# An antibody Fv against a Flavobacterium DUF3892 protein

A tryptophan on one strand of the target, a DUF3892 domain-containing protein from Flavobacterium, met both chains of the starting antibody Fv. Heavy-chain side chains gathered against it, while the light chain hydrogen-bonded to its backbone. None of these binders was made or tested, so all structures and binding effects are predictions.

Target sequence: MTTHYYITGVWKDNQGRITDVMLHTVNNNGTFQTRGKKNNKKDVIKLIKNGKVIKTLVWDYPGWNLGAVVTYETINNEEYLRSVKDASTKNNLDNSLQMECFLD

Starting design: VH: QVQLVQSGAEVKKPGASVKVSCKASGYTFTMFIYHWVRQAPGQGLEWMGYIAPFKNQTKYAQNFQDRVTMTRDTSISTAYMELSRLRSDDTAVYYCAREELFVLPDIGMDYWGQGTTVTVSS VL: DIVMSQSPSSLSASVGDRVTITCKSSQSLYDNRFGVNKLAWYQQKPGKSPKLLIYWASTRESGVPDRFSGSGSGTDFTLTISSLQPEDFATYYCQQSKGPITFGQGTKLEIK

Structure prediction before any mutation:
Amino acid sequence: MTTHYYITGVWKDNQGRITDVMLHTVNNNGTFQTRGKKNNKKDVIKLIKNGKVIKTLVWDYPGWNLGAVVTYETINNEEYLRSVKDASTKNNLDNSLQMECFLD
Amino acid sequence: QVQLVQSGAEVKKPGASVKVSCKASGYTFTMFIYHWVRQAPGQGLEWMGYIAPFKNQTKYAQNFQDRVTMTRDTSISTAYMELSRLRSDDTAVYYCAREELFVLPDIGMDYWGQGTTVTVSS
Amino acid sequence: DIVMSQSPSSLSASVGDRVTITCKSSQSLYDNRFGVNKLAWYQQKPGKSPKLLIYWASTRESGVPDRFSGSGSGTDFTLTISSLQPEDFATYYCQQSKGPITFGQGTKLEIK
């Protein structure tokens, strides 16, 4: 039982920085999924600091493929979400859905 | 209230094309993907493909791959399906149906348009 | 493509009866990442669009009466109507989403 959350999409500001994510809770048995909720970057980083395991999911019909582990880094006292680099570019945060297209 | 309203019935000759529209209202258009499903008279449901409007991403069923085009206009919350080189066995009711994108795993098509009858006859 | 086979193709039943409809897939629909079977059931009344009844094999969509239930796993699935009502006259379809979407051929339910 290693994954606590999945990210399916990201919101970005005018500078391309991630501000929010679409976050899904995974229950303790790892089998039940919930509807995603918009969560700001600071709250997501708090989850990571508290030892929660967060992974991306990448849309690839007929559904979602497992992506990369999400971490954070600090640059000039600012905290940023990052994915762990892997061999597949489809599985990182930059390949997540851009949520700007989902304006209310 | 959620609505998916499709364009009106069409009568076409073999070899022509038809373009069916599906206008969404009452919810955020781009939070869903849109399937197109047809039903020939007296027959079952046949999936044709989908469009994900957030990325203009499409996937078509194999037997429609060379004749179908799915598009969208997010500014008017509308999905489109165009079927070309029509033949008589394309006579069917064509449905659009939405599927919620951000429920893991997928749950299916929770709301359907009213259907558009396309008749292909010589 | 995953082939979906429904049975029976049609049946007649009386109000109050318990009715079962079966659906068999050519491949397992179980998705072990999420612990669900990717199977849905739809009801279609004559002249109307299909309506989602059940998803994940056994989860009832909001607003669907308790008399509808789904069961099964892997390749074998059942839709049950526990006490048939007059408004349940319809054709029922199963649908898989483990691969490119396919539907069963349908089961037409007629009320005696």

Residues are numbered sequentially along each chain. H: and L: mark the binder's heavy and light chains, and target residues have no prefix.

That tryptophan was W64, and CDR-H3 met it with H:L101, H:F102 and H:L104. The same loop formed a salt bridge from H:E100 to R35, while CDR-H2 covered W59, Y61, L97 and F102.

## CDR-H3 beside W64

The first variant, H:L104->S with L:F34->H, was predicted to be neutral for binding relative to the start. The leucine had rested against T8, H24, L57 and W64. Serine kept only W64 of these, but added packing and a backbone hydrogen bond with F32, which may have compensated. Both residues at L:34 merely grazed the target. Neither mutation was kept.

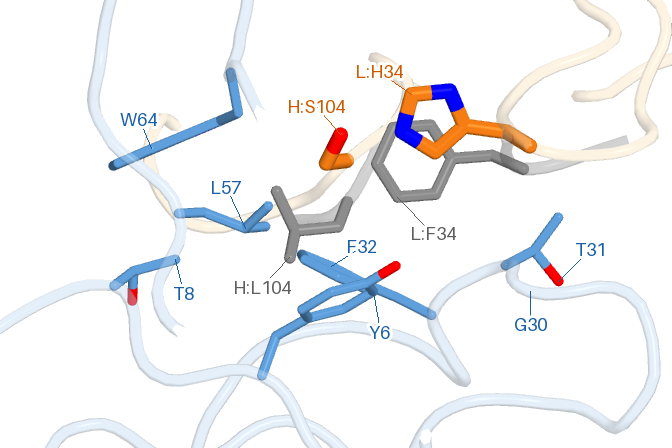
H:L104->S and L:F34->H near T8, T31, F32, L57 and W64, with old side chains gray, new ones orange and target residues blue. Here and below, any dashes link polar atoms that lie close in one sampled model; some don't hold up in repeat predictions, and the text doesn't count them.

## CDR-H2 along W59 and Y61

With H:F54->L and L:I101->L, predicted binding was enhanced. The smaller residue at H:54 let go of W59 and L97 but stayed on F102. Meanwhile, L:L101 settled against Y61, which the isoleucine had only brushed, and H:H35 joined it there. A snugger fit around Y61 may have outweighed the losses, including a hydrogen bond from H:Q57 to W59, though neither mutation can be credited alone. Both were carried forward.

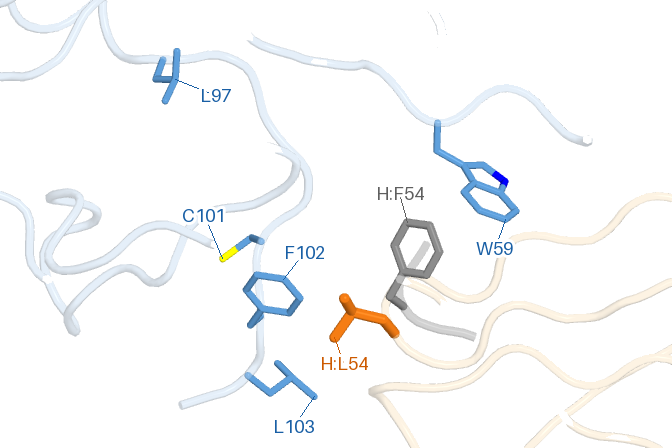
H:F54->L with W59, L97 and F102.

Introducing H:A52->L increased the computed affinity. Alanine had made no lasting contact, whereas leucine reached W59, plausibly covering more of its broad nonpolar ring. H:Y50 stopped packing there, but H:Q57 regained its hydrogen bond and H:K55 formed a salt bridge with the target's E100. This became the best design so far.

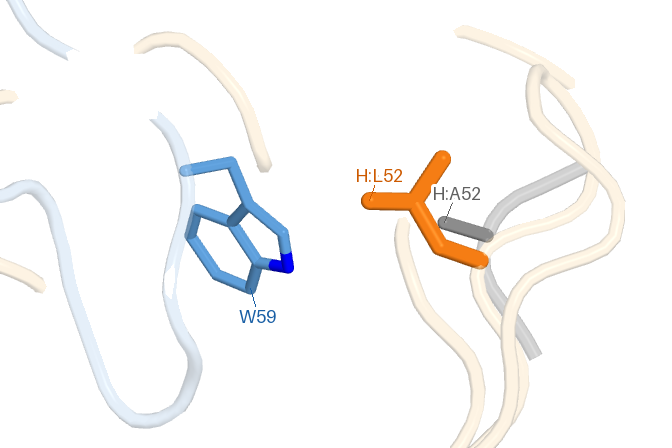
H:A52->L beside W59.

## The strand surface under H:104

Modelled binding under H:L104->Y was severely impaired. By now the leucine lay against Y6, T8, H24, L57 and W64, with its backbone hydrogen-bonded to T34. Tyrosine gave up T8, H24 and that bond, reaching F32 and Q33 instead, and the H:K55 salt bridge also disappeared. The ring was probably too bulky to sit where leucine had, and the variant was dropped.

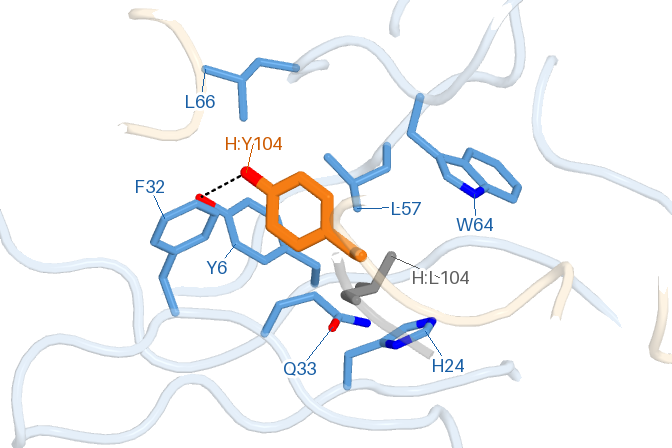
H:L104->Y among Y6, H24, F32, Q33, L57 and W64.

Pairing H:M31->E with H:L104->V was expected to be neutral relative to the best design so far. Glutamate lost the methionine's contact with M22. Valine traded Y6 and T8 for F32 while retaining H24, L57, W64 and the T34 bond, suggesting that a smaller aliphatic residue could do much of leucine's job. The pair was not adopted.

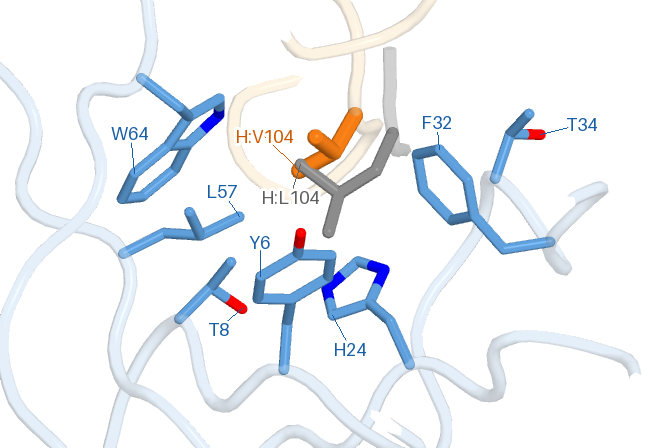
H:L104->V with H24, F32, T34, L57 and W64.

In the variant carrying H:L104->G and L:K38->F, predicted binding was greatly diminished. The complex could not be modelled reliably, leaving no new contacts to interpret. Glycine removed a well-packed side chain and may have loosened the loop, but replacing the lysine at the fringe of P62 and G63 could also have mattered. Both were discarded.

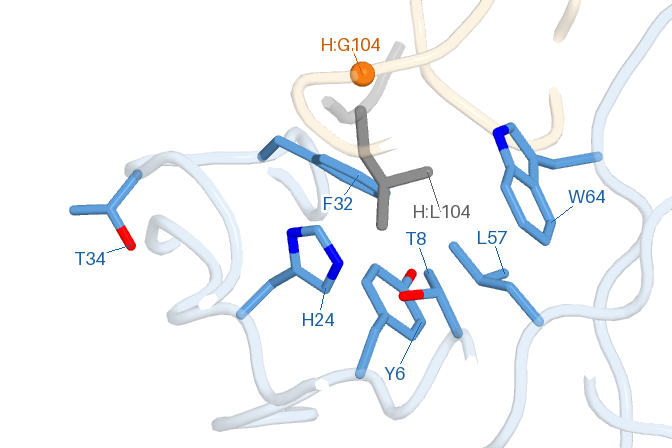
The site of H:L104->G, with Y6, T8, H24, L57 and W64.

## Around the two tryptophans and R35

Introducing H:L52->F and H:L101->F decreased the predicted affinity. H:F101 retained W59 and W64 and added L97, but H:F52 lost W59 and only skimmed L97. H:I33 also came off W59, and the H:K55 salt bridge broke. The space around W59 may have suited leucines better than rigid rings, and both leucines stayed.

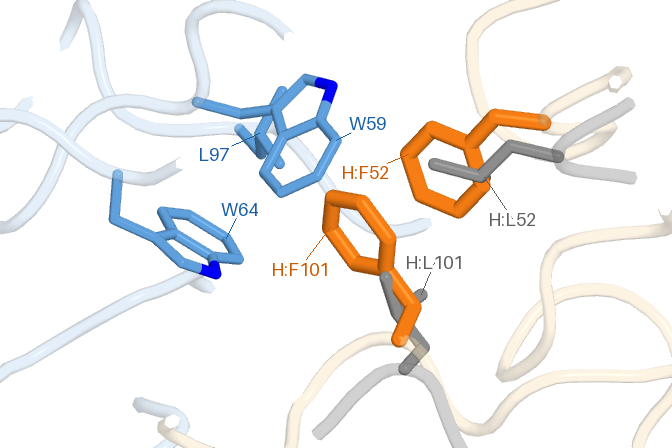
H:L101->F and H:L52->F with W59, W64 and L97.

Computed binding was impaired under H:I107->Y and L:F34->Y. H:107 lost its faint touch on R35, while L:34 exchanged a backbone hydrogen bond to T31 for a bond to the backbone of W64. The whole binder shifted: H:E100 and H:V103 no longer packed against R35, and H:F102 lost its backbone bond to G36. New contacts, including H:M31 on R35, apparently did not make up for this, and the variant was set aside.

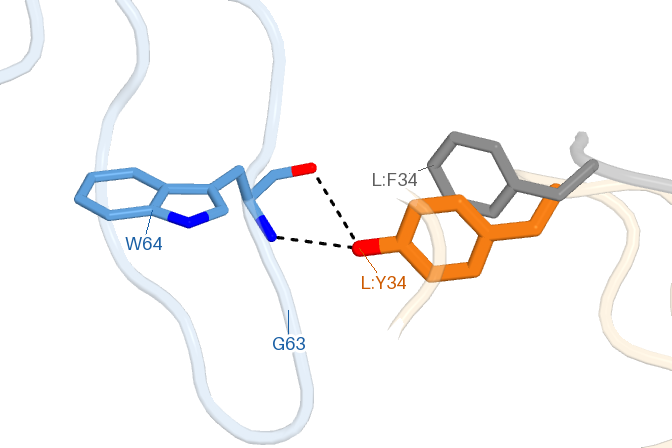
L:F34->Y near G63 and W64, with the old binder laid onto the new pose.

H:L52->I with L:S97->W was predicted to make little difference to binding. Isoleucine held W59 as leucine had, and tryptophan at L:97 engaged P62 hardly more than serine. Added packing on L97 and M99 may have balanced the loss of the H:K55 salt bridge, the H:Q57 hydrogen bond and the contact between H:L104 and T8. The best design so far was unchanged.

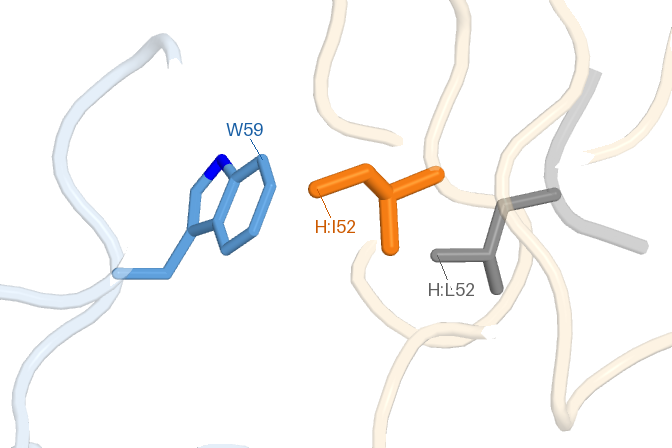
H:L52->I beside W59.

## The flanks at L97, L66 and P62

With H:K55->I and L:R33->L, modelled binding was enhanced. H:55 exchanged its salt bridge to E100 for packing on L97, where H:L101 and H:F102 joined it, and H:L54 reached M99. L:33 gave up hydrogen bonds to W64 and N65 to lie against N65 and L66. Exposed polar bonds compete with water, so covering these nonpolar side chains may have been worth more. The two mutations, whose effects could not be separated, were carried forward together.

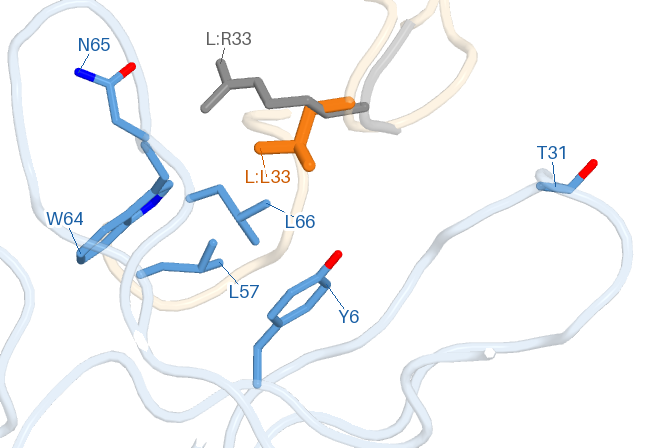
L:R33->L with W64, N65 and L66.

Adding H:L101->M and L:G99->W lowered the expected affinity. Methionine touched the same W59, W64 and L97 as leucine, and the new tryptophan gained packing on Y61 and P62, although L:W56 lost F32. These contacts did not clearly explain the decline. Neither mutation was retained.

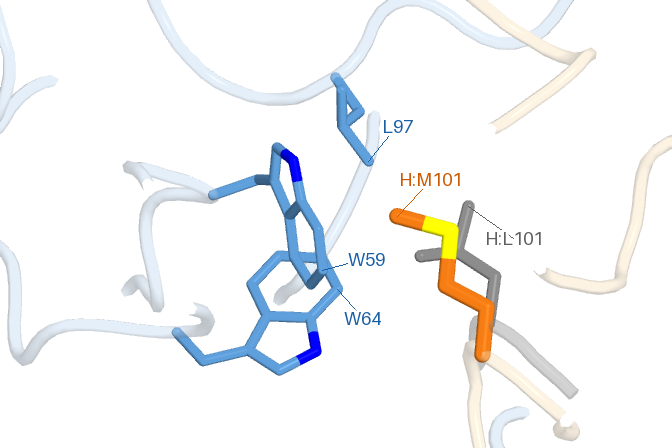
H:L101->M among W59, W64 and L97.

Predicted binding under L:S97->M was preserved. Like serine and tryptophan before it, methionine scarcely reached P62, suggesting that this position had little hold on the target. Serine remained.

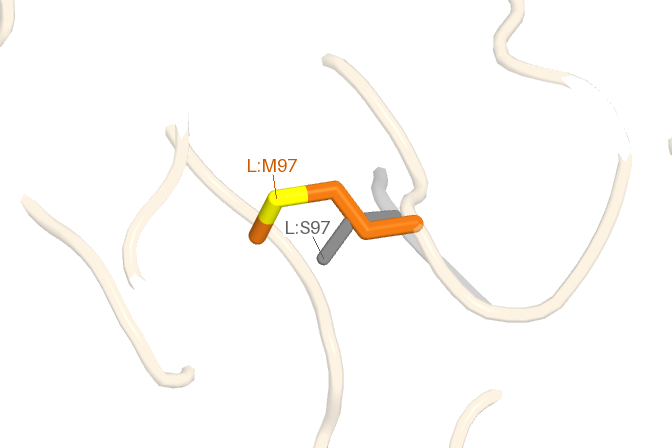
L:S97->M, with no target residue close enough to be drawn.

## CDR-H2 and the other contact loops

H:L54->F with H:K59->E was computed to be detrimental relative to the best design so far. Phenylalanine kept L97 and M99 and added Q98, glutamate still leaned on Y61, and H:Y50 gained a hydrogen bond to W59. The contacts gave no reason for the setback, which could have come from the larger ring or the reversed charge. The pair was dropped.

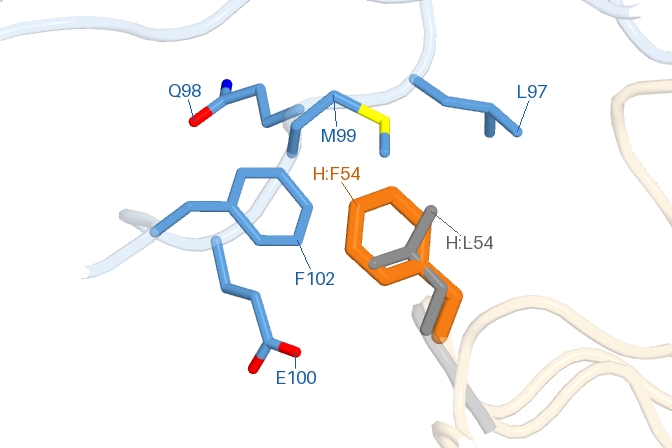
H:L54->F alongside L97, Q98 and M99.

For H:L52->D with L:F34->Y, predicted binding fell sharply. No dependable bound structure emerged. H:L52 had covered W59, where burying a charged aspartate would probably be costly. L:F34 had by this stage nestled against F32, L57 and W64, so the added hydroxyl may also have interfered. Both were left behind.

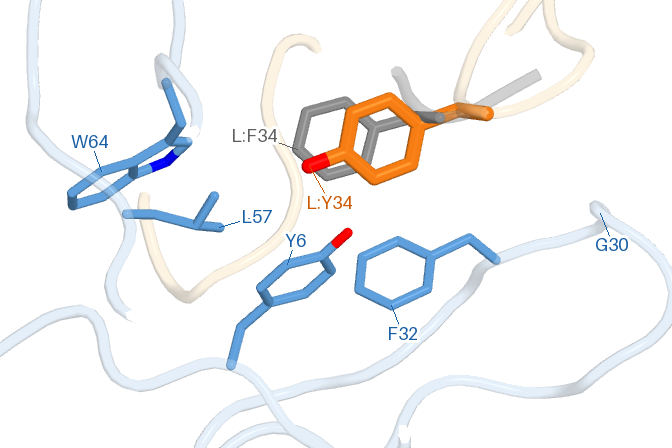
L:F34->Y near F32, L57 and W64, with the variant laid onto the earlier design's pose.

Introducing H:K59->M and H:E100->S decreased the modelled affinity. Methionine maintained the contact with Y61, but serine lost both the salt bridge and the packing that glutamate had made with R35. H:L104 also slipped off T8, and L:W56 off F32. Leaving R35 without its charge partner was a plausible cause, though that mutation was never tried alone. Neither was kept.

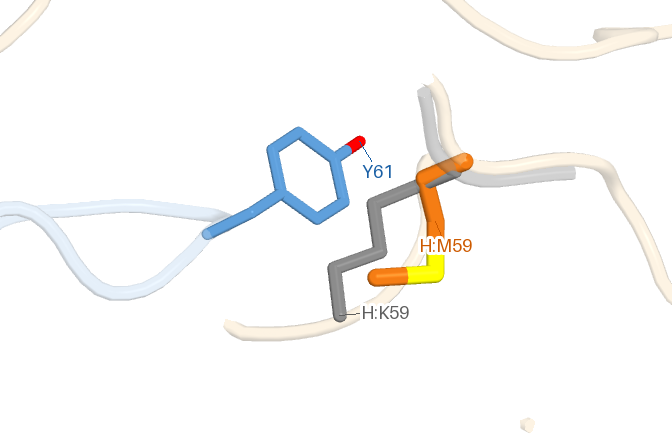
H:K59->M beside Y61.

## The whole interface

The best design overall combined H:A52->L, H:F54->L, H:K55->I, L:R33->L and L:I101->L. It was predicted to bind far better than the start, with moderate confidence in the modelled interface.

Final design: VH: QVQLVQSGAEVKKPGASVKVSCKASGYTFTMFIYHWVRQAPGQGLEWMGYILPLINQTKYAQNFQDRVTMTRDTSISTAYMELSRLRSDDTAVYYCAREELFVLPDIGMDYWGQGTTVTVSS VL: DIVMSQSPSSLSASVGDRVTITCKSSQSLYDNLFGVNKLAWYQQKPGKSPKLLIYWASTRESGVPDRFSGSGSGTDFTLTISSLQPEDFATYYCQQSKGPLTFGQGTKLEIK

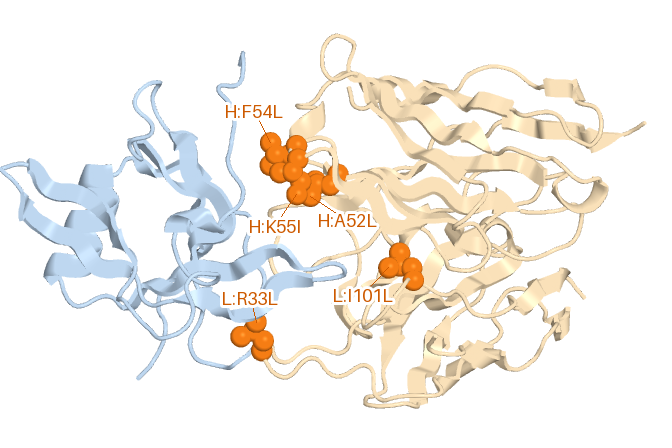
The final complex, with the target pale blue, the binder pale orange and side chains that differ from the start as orange spheres.

The predictions favored medium-sized aliphatic side chains against this target's aromatic and nonpolar surface. The clearest case was H:52, where leucine or isoleucine covered W59. Support for H:L54 and H:I55 near L97 and M99, L:L33 on L66, and L:L101 on Y61 came only from paired mutations.

At the center, the favored designs held W64 with H:L101, H:F102 (never varied) and H:L104, with backbone hydrogen bonds to G36 and T34. H:104 tolerated valine, and serine in the starting design, each alongside a second mutation. An acidic H:E100 facing R35 appeared worth keeping, whereas the salt bridge from H:55 was dispensable.

The predictions argued most directly against tyrosine at H:104. Paired variants also cautioned against glycine there, aspartate or phenylalanine at H:52, and tyrosine at L:34, as well as the replacements tried for H:L101 and H:K59. Extra bulk at the peripheral L:97 brought no predicted benefit.